# Antibody recognition of a strand surface on urease subunit beta

The face of a β-sheet poses a mixed chemical problem: a partner must cover hydrophobic side chains while accommodating the hydroxyls, charges and backbone groups among them. Here the surface belongs to urease subunit beta from Blochmanniella pennsylvanica, and the binder is an antibody Fv. All structures and binding outcomes described here are computational predictions, not experimental measurements.

Target sequence: MIPGEFYISHGNIELNVGRQQVLVTIINTGDRPIQIGSHFHFYEVNSALKFNRVITRGFRLNIPSGTAIRFEPGQFRTVELVKYAGACKIYGFCKAIMGKLD

Starting Fv: VH: EVQLVESGAEVKKPGSSVKVSCKASGDIDDPYAFSWVRQAPGQGLEWMGGIITVRGKANYAQKFQGRVTITADESTSTAYMELSSLRSEDTAVYYCARARPVPVRGGKFMVVMDVWGQGTTVTVSS VL: QSALTQPASVSGSLGQSVTISCTGSSSDVGRYDYVSWYQQHPGKAPNLMIYDTKRSSGVSNRFSGSKSGNTASLTISGLQAEDEADYYCSSSLGSITLVFGGGTKLTVL

This is the structural model for those sequences.
Amino acid sequence: MIPGEFYISHGNIELNVGRQQVLVTIINTGDRPIQIGSHFHFYEVNSALKFNRVITRGFRLNIPSGTAIRFEPGQFRTVELVKYAGACKIYGFCKAIMGKLD
Amino acid sequence: EVQLVESGAEVKKPGSSVKVSCKASGDIDDPYAFSWVRQAPGQGLEWMGGIITVRGKANYAQKFQGRVTITADESTSTAYMELSSLRSEDTAVYYCARARPVPVRGGKFMVVMDVWGQGTTVTVSS
Amino acid sequence: QSALTQPASVSGSLGQSVTISCTGSSSDVGRYDYVSWYQQHPGKAPNLMIYDTKRSSGVSNRFSGSKSGNTASLTISGLQAEDEADYYCSSSLGSITLVFGGGTKLTVL
Repeated sequence: MIPGEFYISHGNIELNVGRQQVLVTIINTGDRPIQIGSHFHFYEVNSALKFNRVITRGFRLNIPSGTAIRFEPGQFRTVELVKYAGACKIYGFCKAIMGKLD
Repeated sequence: EVQLVESGAEVKKPGSSVKVSCKASGDIDDPYAFSWVRQAPGQGLEWMGGIITVRGKANYAQKFQGRVTITADESTSTAYMELSSLRSEDTAVYYCARARPVPVRGGKFMVVMDVWGQGTTVTVSS
Repeated sequence: QSALTQPASVSGSLGQSVTISCTGSSSDVGRYDYVSWYQQHPGKAPNLMIYDTKRSSGVSNRFSGSKSGNTASLTISGLQAEDEADYYCSSSLGSITLVFGGGTKLTVL
């Protein structure tokens, strides 16, 4: 589990927890379109999408709920990800966090 | 910090080929592409082609299709551009550049060349 | 032939402003929505200055980019001697395929 885990609001523990965002460069190395919904854990998306996957643990696409991005074959683009609410739990919490509230 | 270092200058005869290398160094965790851009004396910049290293498939400008071959070796972070059937008008400086997508207005993206090699002068003399 | 049209040259006096235009073909819908700008001093490699309306890292705020219709503009305010260089606009034609304008020589008077 994880020191990078989930932030759960415990009264005011969420006061200083912001939703982290990250930009990721993606290449669809496959020959077919790949569609990723707003809720899907980006770390686990189709392996034909190549990117710095390790940093995406606990993140999803920063797009409106219920929408999706379609990655065309050979598409070379950037996307913005957002950490799941409460995804940063560590012993207290999130960046710090959990390994580090510390 | 990413740096690109190209191979040294070349003097070639018409009808021969030249192969220019470009080695990337530095901390590169994201997918990236190499672009090749040439500039003849007194002329503008001309995109020749490029390759996304992890994909391995090159794209070429129509003008160079059939004469240029671009390859990459991901394990050494090196790209190669080979131009065949050289003519005197191929005398130019050949640049490599790192190409990657960047965010722009409206939640969109565009590809830019944000790191450039020093250029390789190729002289084709008859 | 370039699909991005730039003037061959522009000039301006020290301390003043200059604007360099880059116009895409109106028949290429969507292909030139975003334009990047490169500066090249003689004997040197090009350097990315602007992409769309954003400055590349380390670029002076005297440089700004804008776009209206099919025409992108690079504006350089407070001209300095070192701004004398060639300037190229560029755009993407899909994936990693790029195109350059013909270039504009800026002379600082």

The prefixes H: and L: mark the binder's heavy and light chains, each numbered sequentially, and target residues have no prefix. Each candidate is compared with its parent, the best design so far.

At the start, H:A33, H:I52, H:P101 and L:I96 surround the ring of F76, while H:P31, H:I52 and H:V54 meet I27. In CDR-H3, H:P103 rests on L23 and T78, and H:F109 lies against R77.

(1) H:D29R/H:R100Y/H:F109K is strongly disfavored by the calculation. In the parent, H:D29 of CDR-H1 grazes N52 and H:R100 of CDR-H3 grazes F76. The candidate has no reliable placement on the target. A lysine near R77 could bring charge repulsion, but the changes cannot be judged separately.

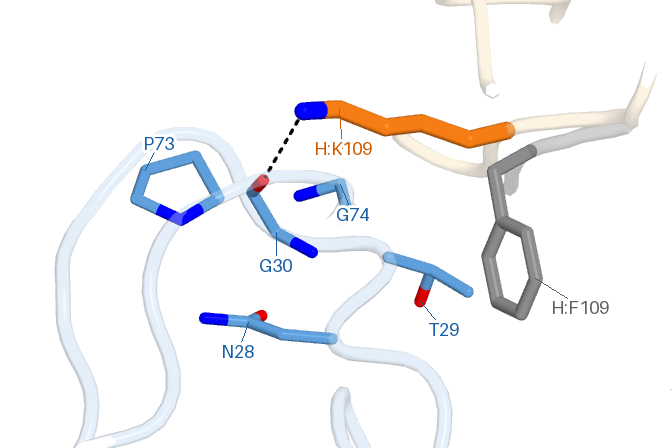
H:F109K with target N28, T29, G30, P73 and G74, the parent overlaid on the new pose; old side chains are gray, new ones orange and target residues blue. Dashes in these pictures mark polar contacts in a single prediction; the text goes by what most predictions agree on, which may be fewer bonds.

(2) H:A33V/L:S95L is expected to reduce affinity sharply. H:A33 of CDR-H1 already touches F76, and L:S95 of CDR-L3 just reaches G74. Both changes add branched bulk, so crowding is plausible, although the modelled complex is too uncertain to show it.

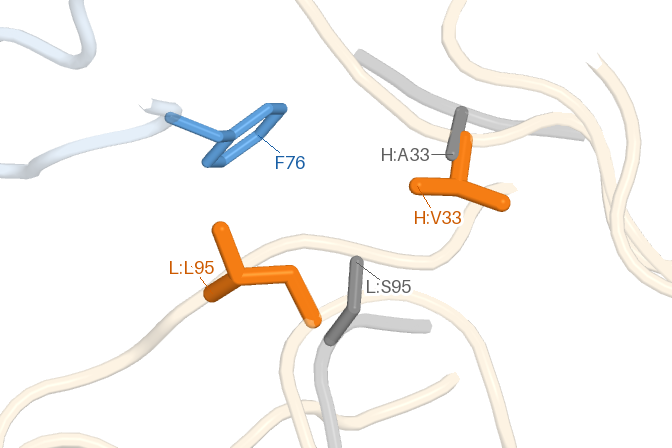
L:S95L and H:A33V with target F76, parent overlaid.

(3) H:D29S/H:F109N is favored by the calculation and becomes the parent. Serine packs against N52 and hydrogen-bonds to it, where aspartate hardly made contact. Asparagine keeps the R77 contact, adds T78 and bonds to its backbone. H:P101 trades packing on T78 for a hydrogen bond from its own backbone, while H:A33 eases off F76. Better polar pairing probably explains the gain, though neither change is tested alone.

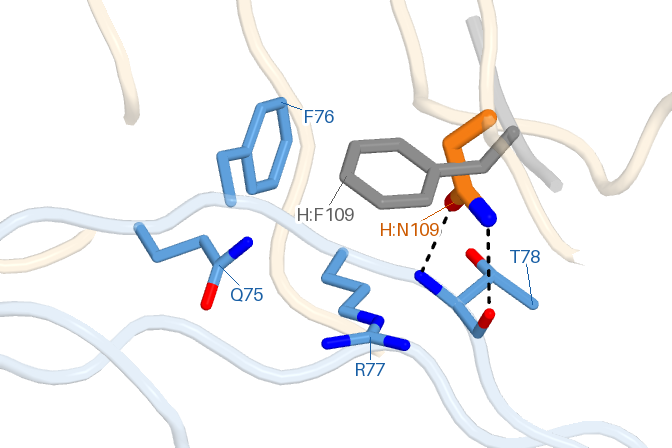
H:F109N with target Q75, F76, R77 and T78.

(4) For H:S29Q/H:P31F/H:P101Y, a large reduction in affinity is expected. The changes replace the N52 partner, the CDR-H1 proline on I27 and F51, and the CDR-H3 proline on T25, F76 and R77. No dependable arrangement emerges. Large aromatics in place of compact, rigid prolines may reshape the loops.

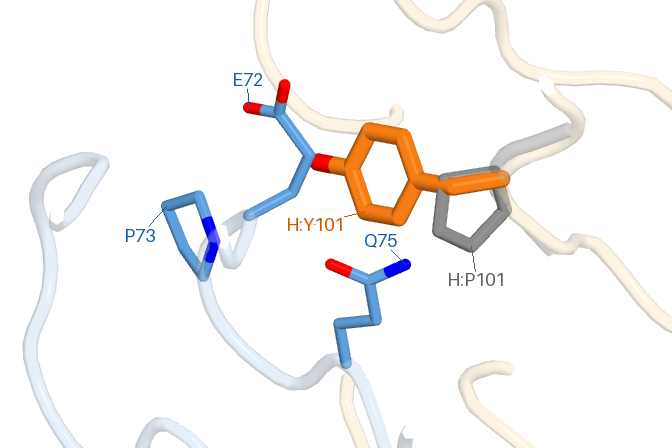
H:P101Y with target E72, P73 and Q75, parent overlaid.

(5) H:P31Y/H:Y32W leaves predicted affinity about unchanged, and the parent stays. Tyrosine at H:31 keeps F51 but exchanges I27 for K50, and tryptophan at H:32 only skims F76, as its predecessor did. Added packing by H:A33 on F76 and H:V54 on T29 brings no net benefit.

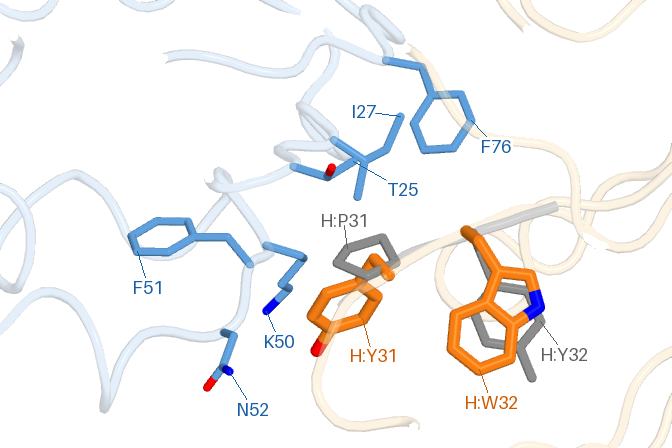
H:P31Y and H:Y32W with target T25, I27, K50, F51, N52 and F76.

(6) The calculation disfavors H:A99L/H:G107N. These CDR-H3 positions remain at the fringes of F76 and R77, respectively, while H:A33 gains F76 and H:V54 gains T29. The contacts do not explain the decline.

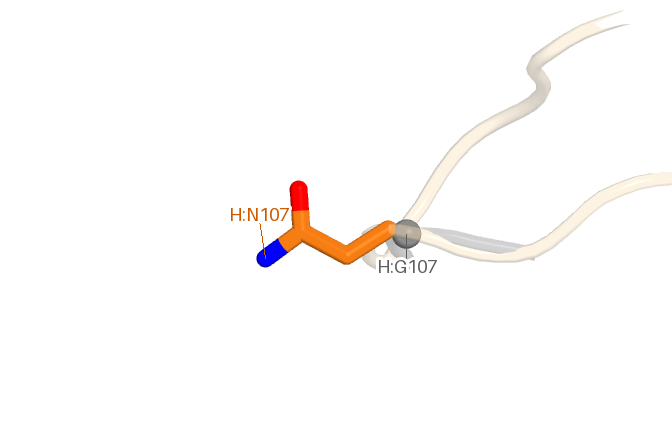
H:G107N, with no target residue near enough to draw.

(7) H:P31A/H:I52V/H:N109H is expected to reduce affinity greatly, and its binding geometry is unresolved. Alanine and valine shorten side chains that cover I27, along with F51 and F76 respectively, and histidine replaces the amide bonded to T78. Thinner hydrophobic cover and poorer polar pairing could both contribute.

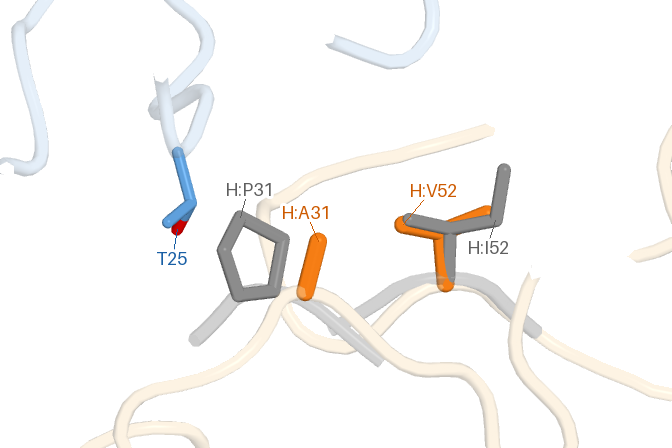
H:P31A and H:I52V with target T25, parent overlaid.

(8) H:A33F/H:R55T/H:N109Q is heavily disfavored by the calculation. Locally the contacts look sound: phenylalanine engages F76, threonine meets I27 and T29, and glutamine preserves the bond to the T78 backbone. However, H:I52 and L:I96 lose F76, H:V54 loses I27, and contacts appear at target H10, N12 and I13. This suggests that the Fv shifts at the expense of its central packing.

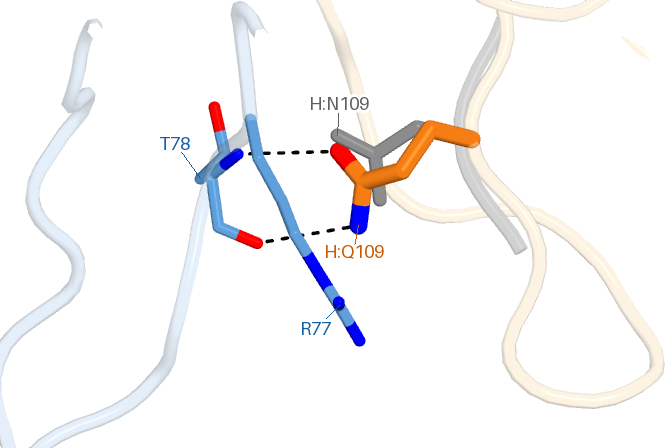
H:N109Q with target R77 and T78, parent overlaid.

(9) The calculation neither favors nor disfavors H:R55L/H:G107F, which is not kept. In CDR-H2, leucine covers I27 and T29, whereas arginine only brushed T29, and H:A33 and H:V54 also gain packing. The phenylalanine finds no lasting partner and H:N109 loses R77, so gains and losses may cancel.

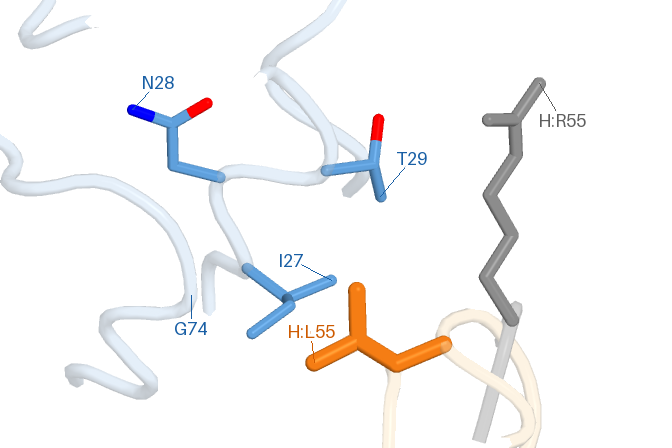
H:R55L with target I27, N28, T29 and G74.

(10) H:S29Q/H:P103Y is expected to have little effect on affinity, and the parent stands. Glutamine gives up the hydrogen bond to N52, tyrosine holds L23 but not T78, and H:V54 leaves I27. The N52 bond thus appears dispensable in this setting.

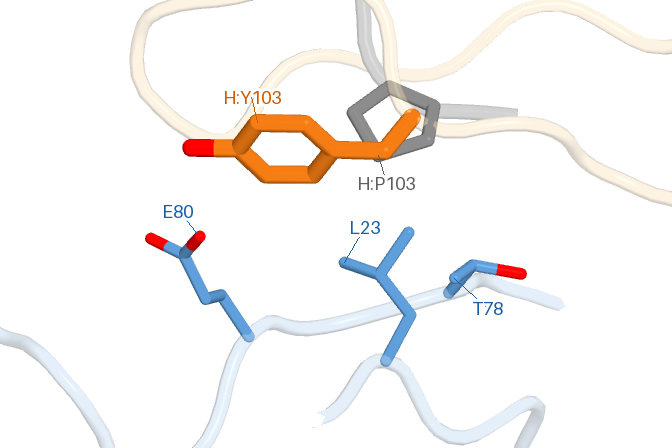
H:P103Y with target L23, T78 and E80.

(11) A steep reduction in affinity is expected from H:A33I/H:R100V. Isoleucine presses on F76, while valine loses the arginine's faint contact there. H:P31 also reaches F76, and L:S95 meets Q75 and bonds to the F76 backbone, but L:I96 loses F76 and H:S29 loses its N52 bond. As in candidate 8, bulk at H:33 may rearrange the ring's other partners.

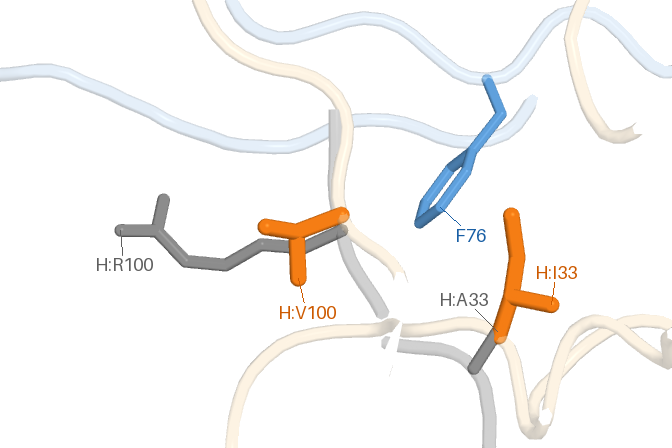
H:A33I and H:R100V with target F76.

(12) The calculation strongly disfavors H:R55L/H:N109F, and gives no trustworthy pose. Because the leucine is tolerated in candidate 9, suspicion falls on phenylalanine, whose side chain cannot reproduce the asparagine's hydrogen bond to T78.

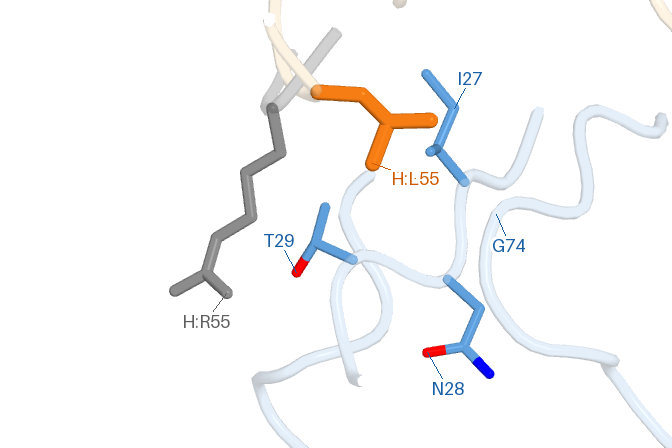
H:R55L with target I27, N28, T29 and G74, parent overlaid.

(13) H:R55L/H:A99L/H:P103L is expected to enhance affinity slightly and is carried forward. H:L55 spreads over I27, T29 and G74, replacing a marginal contact with T29. H:L99 still only grazes F76, and H:L103 keeps L23 but releases T78. H:A33 gains F76 and H:V54 gains T29. An aliphatic side chain plausibly suits the patch around I27 better than arginine, but the credit belongs to the combination.

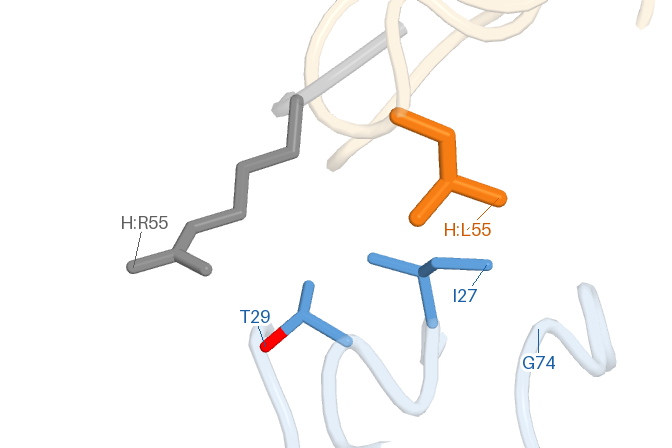
H:R55L with target I27, T29 and G74.

(14) H:P31V/H:R100F is slightly favored by the calculation and becomes the parent. Valine abandons the proline's contacts with T25, I27 and F51, and phenylalanine stays peripheral to T25, F76 and T78. The benefit may be indirect, since the unchanged H:Y32 now settles on T25, I27 and F76. That packing seems to outweigh the loss of the N52 bond and of the H:L103 contact with L23.

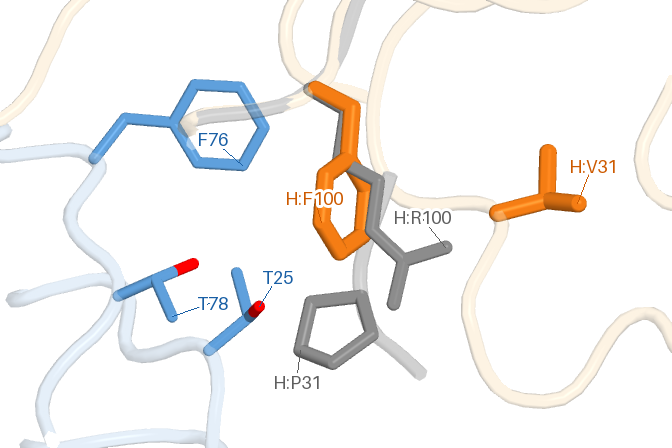
H:P31V and H:R100F with target T25, F76 and T78, parent overlaid.

(15) With H:V31P/H:F100H, predicted affinity is about the same, so the parent is retained. Proline recovers I27 and F51, histidine rests on T25, and H:S29 bonds to N52 again, but H:Y32 loses its packing. CDR-H1 appears to have alternative arrangements of similar merit.

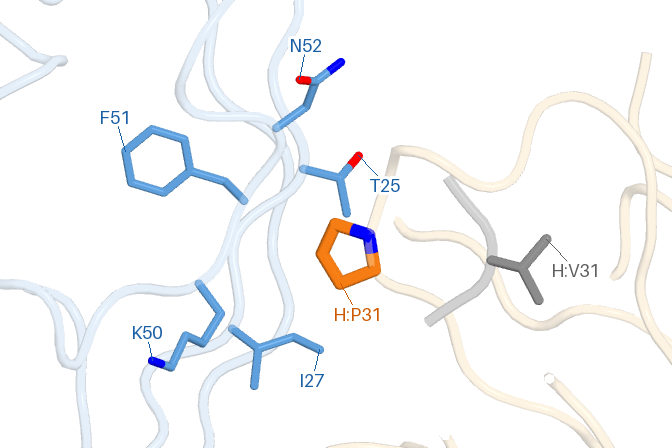
H:V31P with target T25, I27, K50, F51 and N52, parent overlaid.

(16) H:V54F/H:L55F/H:N109F is expected to reduce affinity severely. The parent's valine and leucine already cover I27 and T29, and adjacent aromatic rings may be too large there. The amide that bonds to T78 is also removed. Without a credible pose, these explanations remain conjecture.

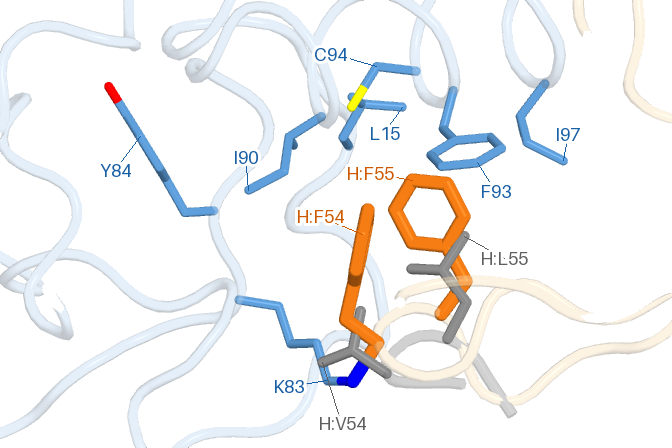
H:L55F and H:V54F with target L15, K83, Y84, I90, F93, C94 and I97, parent overlaid.

(17) H:D30E/H:Y32M/H:N109F is disfavored by the calculation. Neither acid at H:30 holds a steady contact, and methionine covers the same residues as tyrosine. Phenylalanine lies on Q75 and R77 but forfeits T78 and its backbone bond. That is the likeliest cost, despite added packing by H:P101 on T78 and H:L103 on L23.

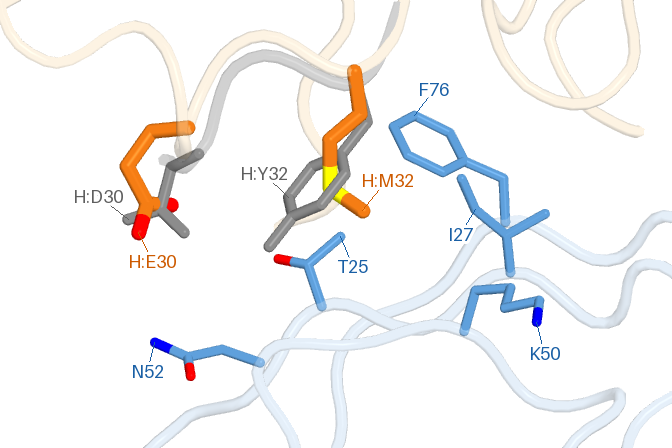
H:Y32M and H:D30E with target T25, I27, K50, N52 and F76.

The best design is candidate 14, which carries H:D29S/H:P31V/H:R55L/H:A99L/H:R100F/H:P103L/H:F109N. The calculation strongly favors it over the start and models its interface with confidence.

Final Fv: VH: EVQLVESGAEVKKPGSSVKVSCKASGDISDVYAFSWVRQAPGQGLEWMGGIITVLGKANYAQKFQGRVTITADESTSTAYMELSSLRSEDTAVYYCARLFPVLVRGGKNMVVMDVWGQGTTVTVSS VL: QSALTQPASVSGSLGQSVTISCTGSSSDVGRYDYVSWYQQHPGKAPNLMIYDTKRSSGVSNRFSGSKSGNTASLTISGLQAEDEADYYCSSSLGSITLVFGGGTKLTVL

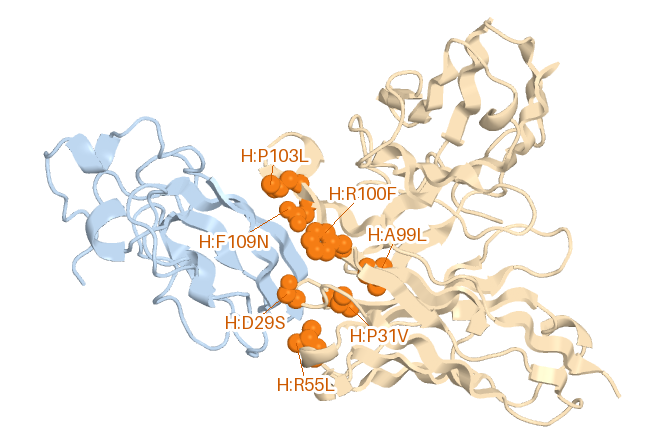
The final complex, with the target pale blue, the binder pale orange and side chains that differ from the start as orange spheres.

The predictions favor close, mostly hydrophobic cover of I27 and F76. H:Y32 and H:I52 span both, while H:A33, H:P101 and L:I96 complete the enclosure of F76. Moderate aliphatic side chains at H:54 and H:55 extend the cover from I27 to T29. At T78 the predictions favor polar pairing, through the backbone of H:P101 and an asparagine at H:109. Positions H:29, H:31 and H:103 accept more varied chemistry.

The predictions argue against enlarging H:A33 or replacing H:N109, since every candidate that does so is disfavored, though always alongside other changes. Aromatics at H:54, H:55 and H:101 are suspect on thinner evidence. A new contact appears to be worth little if it displaces the existing partners of F76 or sacrifices the hydrogen bond to the T78 backbone.